The starting design is a 125-residue nanobody (VHH) directed at a Cro/C1-type helix-turn-helix DNA-binding protein from Paenibacillus, possibly a single domain of it. All structures and binding outcomes described here are computed predictions, not measurements.

Target sequence: MFVKERSRFGIFIDCHGIKQEKIREISKVSRETISRVCKNRDYMPAGKTMKALVAATRMLTGKQVKSDDFWM

Starting design: DVQLVESGGGLVQPGGSLRLSCAASGFTISTYDTGWFRQAPGKEREFIGAIFPRFDLIYYAISERGRFTISRDNSKNTLYLQMNSLRPEDTAVYYCAAMGPSRGYYIDPKYFDYWGQGTLVTVSS

Computed backbone of the complex, before any changes:
Amino acid sequence: MFVKERSRFGIFIDCHGIKQEKIREISKVSRETISRVCKNRDYMPAGKTMKALVAATRMLTGKQVKSDDFWM
Amino acid sequence: DVQLVESGGGLVQPGGSLRLSCAASGFTISTYDTGWFRQAPGKEREFIGAIFPRFDLIYYAISERGRFTISRDNSKNTLYLQMNSLRPEDTAVYYCAAMGPSRGYYIDPKYFDYWGQGTLVTVSS
């Protein structure tokens, strides 16, 4: 499913100037999944994927993000 | 009652600058997602940028390319839009909007609950 609206996760990493490839390197989540997470606000990744993306984001920003900041 | 009142619009020459203000009442501006939108004649309402209090993030539409700056003054409960290097295509009614308490990073107008009445900015020689 392609983009109707940039996701909350996508907006967050854009605000920090973080490239999707850097998220991929740290999280080990596939490039395709990260692209989908960023481009589709309605897409809910699996809980394991959410945790990996949150952990990568915490490492890269130093901020105490939680999965419900991006997915509710 | 939540209210937002924009001011500062007017006629300005191309290349000029203008600062818009949005006075908020009925809520504390630092606890709501707040932002600026504009609507040119015959166009849909367009996102300019927003402040998200969670982590103090500011997000701008790519089309603005650093000409516009959003800020707030919590002591005055007021949101600002500084517009520089204005062009005729910036002519529009400018709106401030709020959604709260802060719940995320929304930029589509349909998610914003509160809107001002707008202030007209005309960029013309």

Numbering is sequential along each chain and follows no antibody scheme. The binder engages through CDR2 and CDR3. In CDR2, Arg54 forms a salt bridge with target Asp69, while Phe55, Leu57 and Tyr59 cover a patch comprising target Ile11, Phe12, Cys15 and Lys63 to Val65. In CDR3, Arg103, Tyr105 and Tyr106 meet the surface around target Arg8 and Arg41, and Asp108 lies near target Glu5. This design is the first reference, the running best against which each round is compared.

## Round 1: Phe55Asn

Phe55Asn in CDR2 gives a predicted loss. The phenyl ring rests against target Phe12, Lys63, Gln64 and Val65, whereas the variant cannot be placed with confidence. A small polar amide probably cannot replace that nonpolar packing.

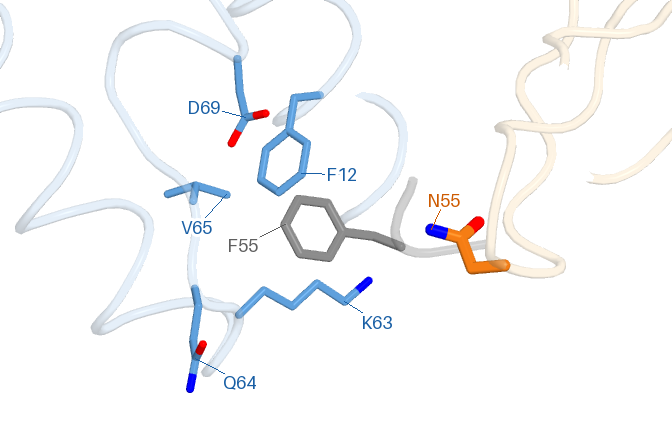
Phe55Asn, laid onto the earlier design's pose, with the old side chain gray, the new one orange and target Phe12, Lys63, Gln64, Val65 and Asp69 blue. Only one of the repeated predictions is pictured each time, with dashes for its possible hydrogen bonds; a bond that most other predictions lack is treated as absent in the text.

## Round 2: Phe55Asp

Phe55Asp also produces a predicted loss, and no reliable pose emerges. Aspartate removes the same ring and would bring a charge, which is costly to bury, against target Phe12 and Val65.

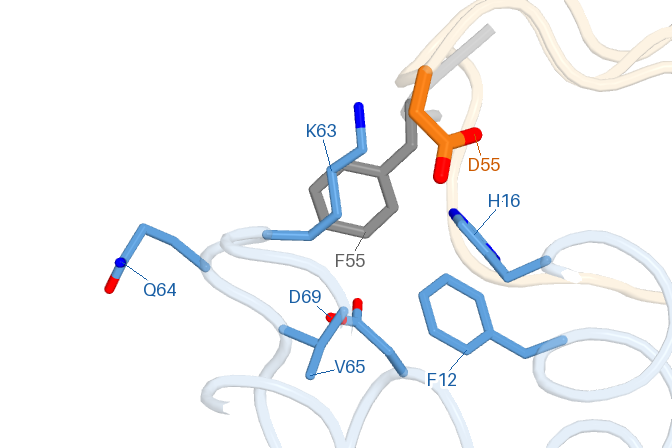
Phe55Asp with target Phe12, His16, Lys63, Gln64, Val65 and Asp69.

## Round 3: Tyr59Ile

A loss is predicted for Tyr59Ile in CDR2. The tyrosine lies against Ile11 and Cys15 on a target helix, and with isoleucine the binding mode is uncertain. Hydrophobicity alone therefore seems insufficient here.

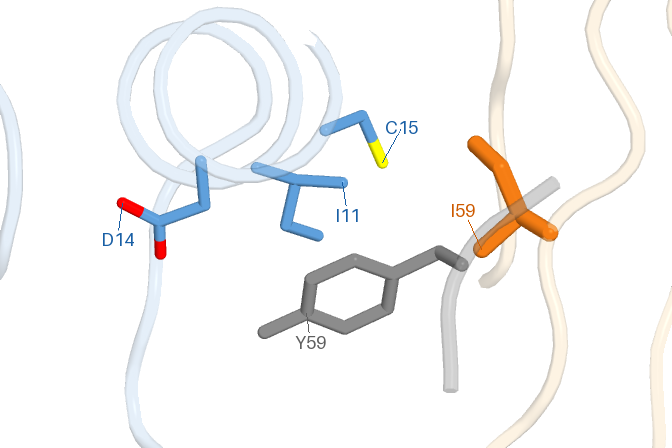
Tyr59Ile beside target Ile11, Asp14 and Cys15.

## Round 4: Tyr59Phe and Ile107Lys

Together, Tyr59Phe and Ile107Lys bring a predicted loss. The first removes a hydroxyl near target Ile11 and Cys15; the second puts a charge on a CDR3 position that grazes Ile11. The variant has no dependable pose, and the two effects cannot be separated.

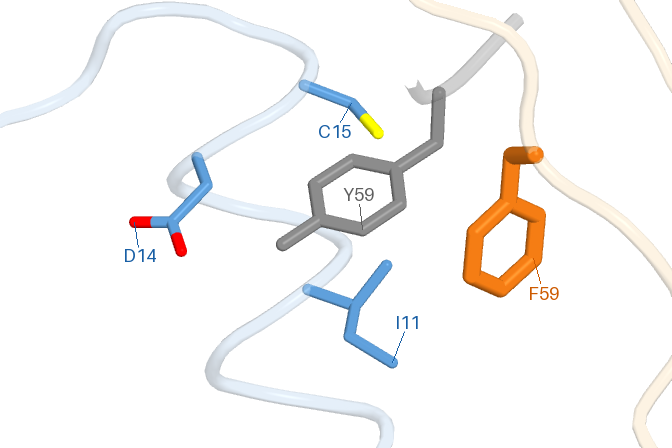
Tyr59Phe beside target Ile11, Asp14 and Cys15.

## Round 5: Asp108Arg

Asp108Arg in CDR3 leaves predicted binding about level and is not kept. The aspartate sits near the like charge of target Glu5. Arginine instead packs against Glu5 and hydrogen-bonds to the target Val3 backbone, while binder Tyr111 gains a hydrogen bond to Glu5. These contacts look favorable and do not explain the flat result.

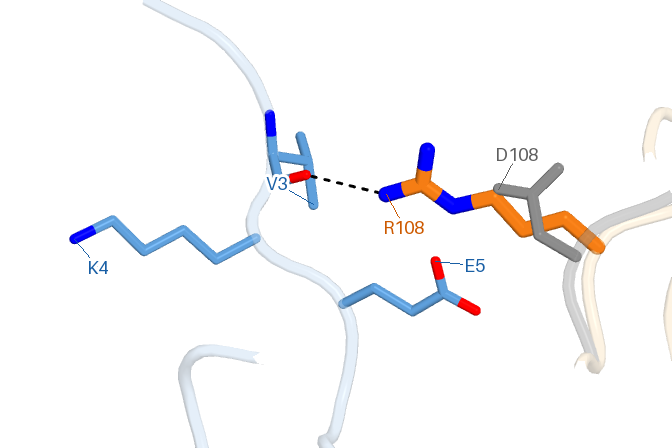
Asp108Arg with target Val3, Lys4 and Glu5.

## Round 6: Tyr106Glu

Tyr106Glu in CDR3 yields a predicted gain and enters the reference. Where tyrosine only leans on target Arg41, glutamate forms salt bridges with both Arg8 and Arg41, so charge complementarity is the likely cause. Elsewhere, binder Arg54 gains a hydrogen bond to the target Gln64 backbone, and binder Tyr105 loses its backbone hydrogen bond to Arg41.

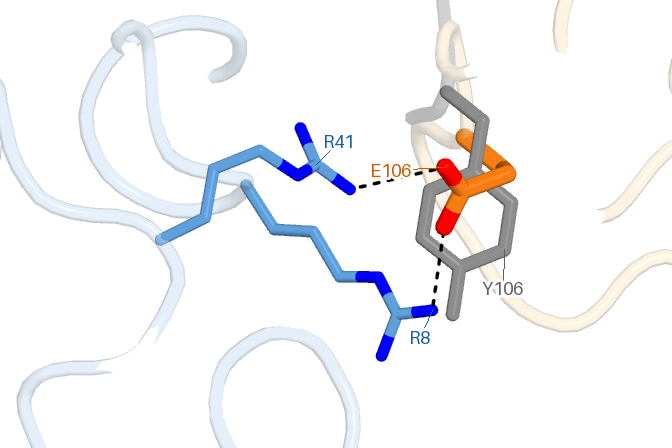
Tyr106Glu with target Arg8 and Arg41.

## Round 7: Ile58Thr

With Ile58Thr in CDR2, the prediction is essentially unchanged and the reference stands. Either residue only brushes target Cys15, which may explain the tolerance, although binder Phe52 loses its contact with target Ile11.

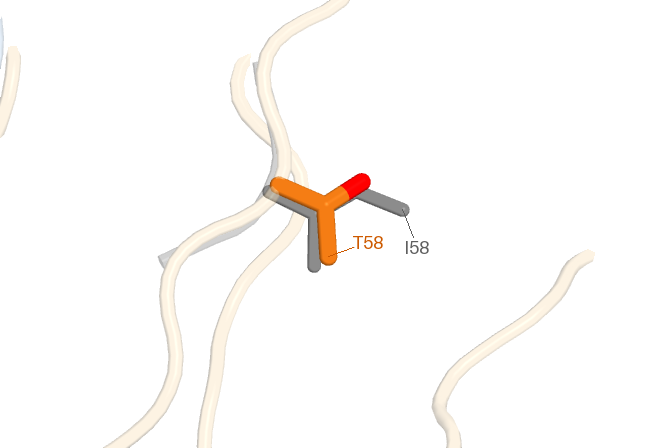
Ile58Thr, with no target residue close enough to be drawn.

## Round 8: Arg54Asn

Arg54Asn causes a large predicted loss. This CDR2 arginine pairs with target Asp69 and hydrogen-bonds to the Gln64 backbone; without it, the binder finds no convincing placement. Asparagine is neutral, so it cannot form the salt bridge, and is probably too short to reach both partners.

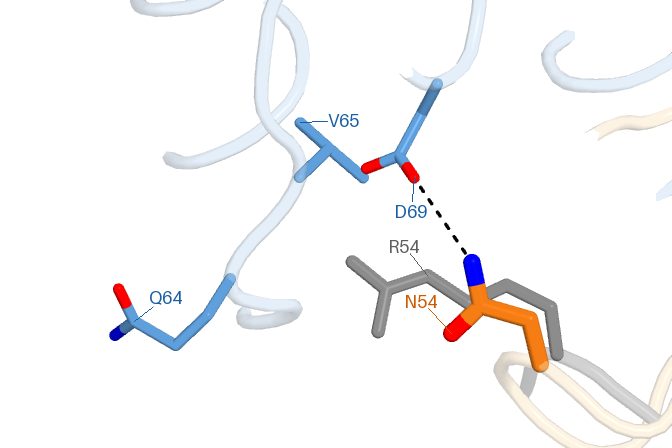
Arg54Asn with target Gln64, Val65 and Asp69.

## Round 9: Phe52Ile and Ile58Leu

The CDR2 pair Phe52Ile and Ile58Leu results in a predicted loss. In the reference, Phe52 packs against target Ile11 and Ile58 scarcely reaches target Cys15; the variant's pose is uncertain. Removing the ring is a plausible cause, but neither substitution is tested alone.

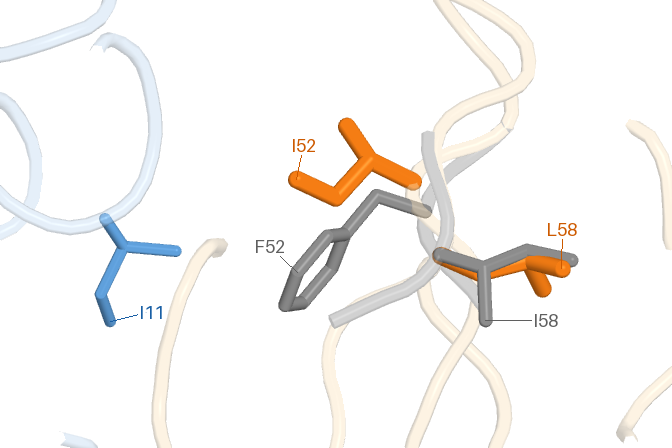
Phe52Ile and Ile58Leu with target Ile11.

## Round 10: Gly104Tyr

Gly104Tyr in CDR3 leads to a predicted loss. Glycine makes only glancing contact with target Arg8 and Asp69, while tyrosine adds a backbone hydrogen bond to Arg8 and packs against target Met72. Binder Tyr105 regains its backbone bond to target Arg41, but binder Arg54, Leu57 and Tyr105 lose contacts with target Gln64, His16 and Phe12, respectively. The added bulk may shift the surrounding interface.

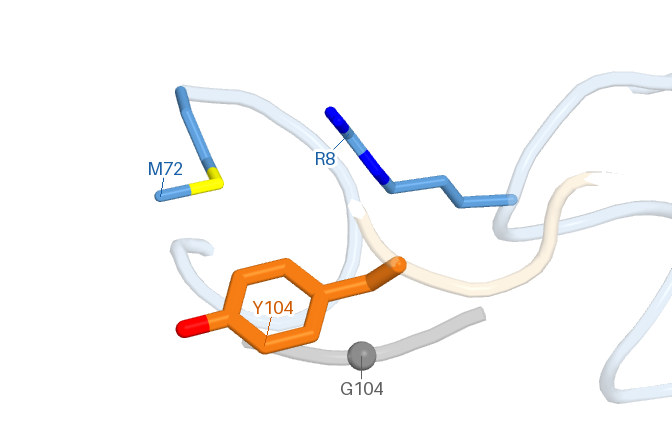
Gly104Tyr with target Arg8 and Met72.

## Round 11: Tyr105Gln

Tyr105Gln in CDR3 is predicted to be roughly neutral and is not adopted. Tyrosine contacts target Arg8, Ile11, Phe12 and Phe70; glutamine keeps only Arg8, adding a hydrogen bond to its backbone. Among other shifts, binder Phe55 and Tyr111 gain hydrogen bonds to target Lys63 and Arg41, respectively. The ring appears dispensable, perhaps because such contacts compensate.

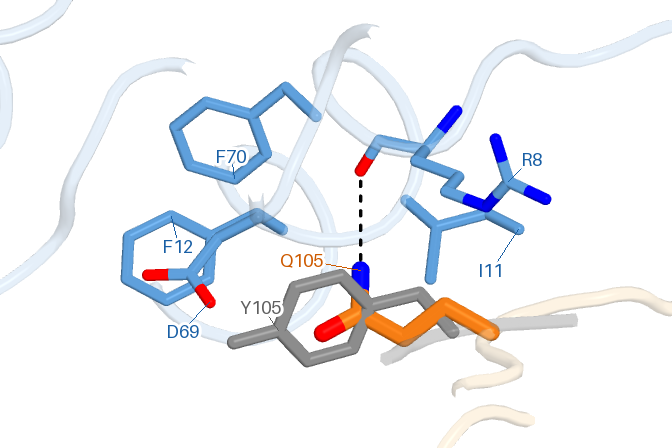
Tyr105Gln with target Arg8, Ile11, Phe12, Asp69 and Phe70.

## Round 12: Tyr105Pro

A gain is predicted for Tyr105Pro, which is carried forward. Of the tyrosine's partners, proline retains target Ile11 and Phe12. Binder Arg54 and Phe55 now pack against target Asp69, and Phe55 adds a backbone hydrogen bond to target Lys63, although binder Phe52 and Tyr59 lose contact with target Ile11 and Asp14, respectively. Proline may steady the loop while keeping nonpolar packing that glutamine gives up.

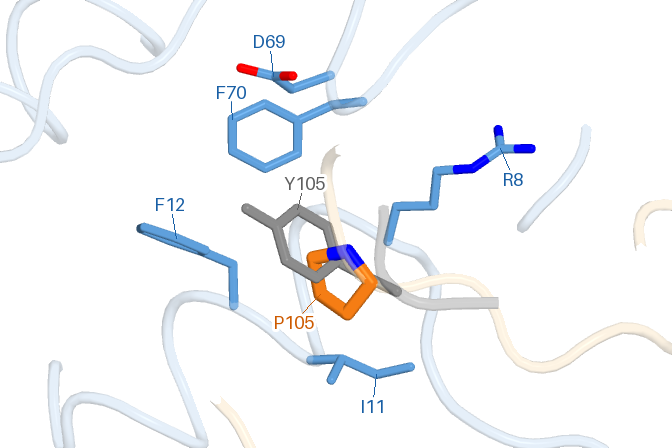
Tyr105Pro with target Arg8, Ile11, Phe12, Asp69 and Phe70.

## Round 13: Ile107Leu

Ile107Leu in CDR3 gives a predicted loss. Leucine keeps the contact with target Ile11 and also reaches Val3. However, binder Tyr59 and Glu106 no longer pack against target Ile11 and Arg8, respectively, and binder Asp108 loses a salt bridge with target Arg41. The different branching seems to unsettle neighboring residues.

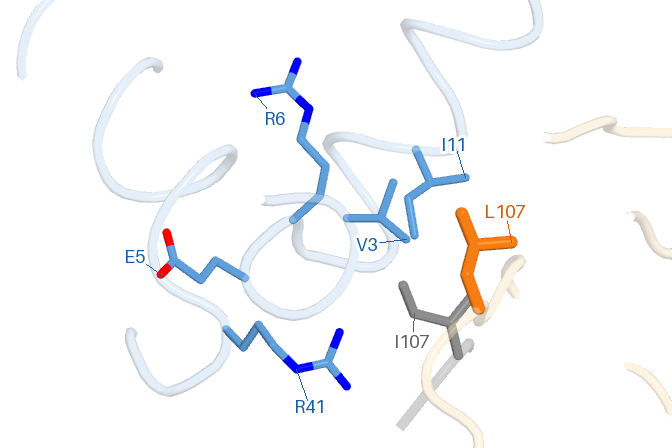
Ile107Leu with target Val3, Glu5, Arg6, Ile11 and Arg41.

## Round 14: Pro53Val

Pro53Val in CDR2 makes little predicted difference and is not retained. Neither residue touches the target consistently. Some contacts lapse elsewhere, including that of binder Leu57 with target His16, without evident cost.

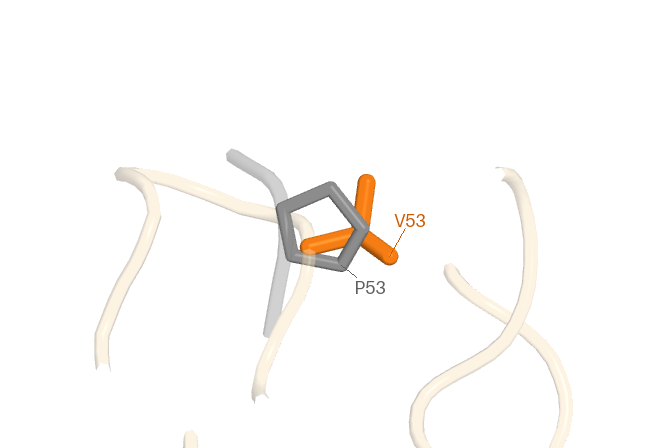
Pro53Val, with no target residue near enough to show.

## Round 15: Ile107Asn

For Ile107Asn, the predicted loss is large. Isoleucine packs against target Ile11, and the variant cannot be positioned reliably. Taken with the leucine result, this suggests that the site depends on both nonpolar character and shape.

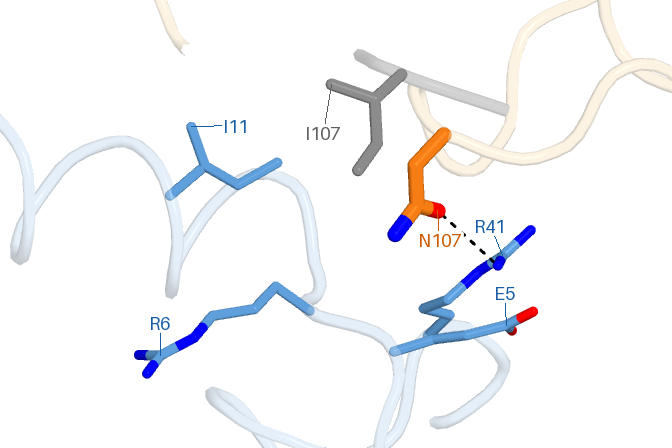
Ile107Asn with target Glu5, Arg6, Ile11 and Arg41.

## Round 16: Leu57Met and Ile58Thr

Leu57Met and Ile58Thr in CDR2 jointly give a predicted gain, and both join the reference. Methionine covers target Phe12, Cys15 and His16, as leucine does, and residue 58 still only grazes Cys15. Binder Pro105 gains contact with target Arg8, and binder Arg103 no longer sits near that like charge, while binder Arg54 loses its hydrogen bond to target Gln64 and its packing against Asp69. The neutrality of Ile58Thr in an earlier reference hints that the flexible methionine fits better, but Leu57Met is not tested alone.

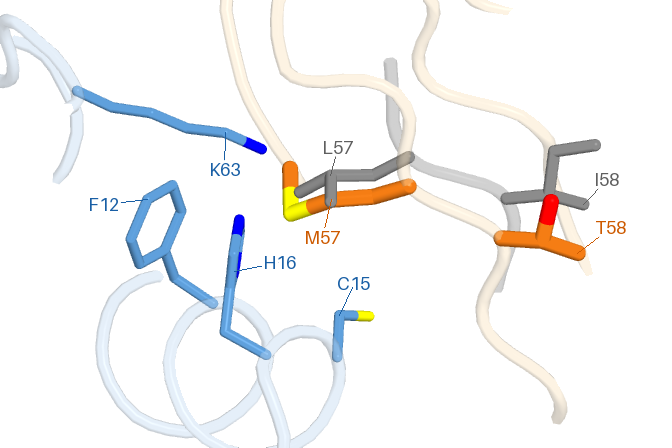
Leu57Met and Ile58Thr with target Phe12, Cys15, His16 and Lys63.

## Round 17: Met99Ala

Met99Ala in CDR3 brings a predicted gain and is kept. Neither side chain makes lasting contact with the target, and binder Tyr59 loses a hydrogen bond to target Glu5. The contacts do not account for this result.

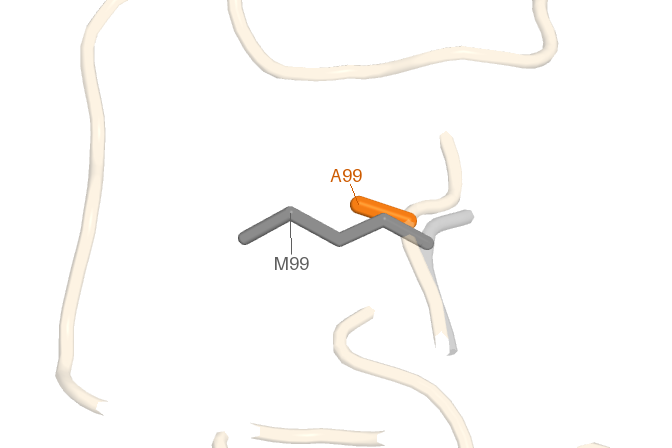
Met99Ala, with no target residue within drawing range.

## The final design

The best design overall carries Leu57Met, Ile58Thr, Met99Ala, Tyr105Pro and Tyr106Glu. It shows a large predicted gain over the start, and its interface is modelled with moderate confidence.

Final design: DVQLVESGGGLVQPGGSLRLSCAASGFTISTYDTGWFRQAPGKEREFIGAIFPRFDMTYYAISERGRFTISRDNSKNTLYLQMNSLRPEDTAVYYCAAAGPSRGPEIDPKYFDYWGQGTLVTVSS

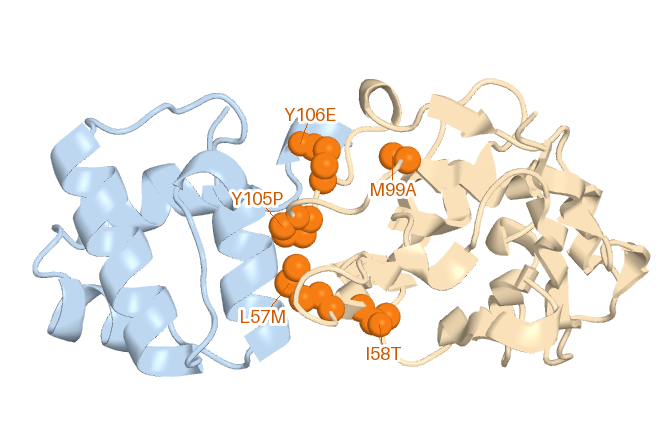
The final complex, with the target pale blue, the binder pale orange and the side chains that differ from the start as orange spheres.

The predictions favor a nonpolar center flanked by complementary charges. Binder Phe55, Met57, Tyr59 and Ile107 cover the surface around target Ile11, Phe12, Cys15 and Val65, with aromatic rings preferred at 55 and 59, a flexible nonpolar chain at 57 and isoleucine's shape at 107. A long cation at binder position 54 pairs with target Asp69, and an acid at 106 bridges target Arg8 and Arg41. Elsewhere in CDR3, compact residues are favored: alanine at 99, glycine at 104 and proline at 105. The predictions argue against removing the charge at 54, placing small polar residues at 55 or 107, adding bulk at 104, or treating hydrophobic side chains as interchangeable at 59 and 107.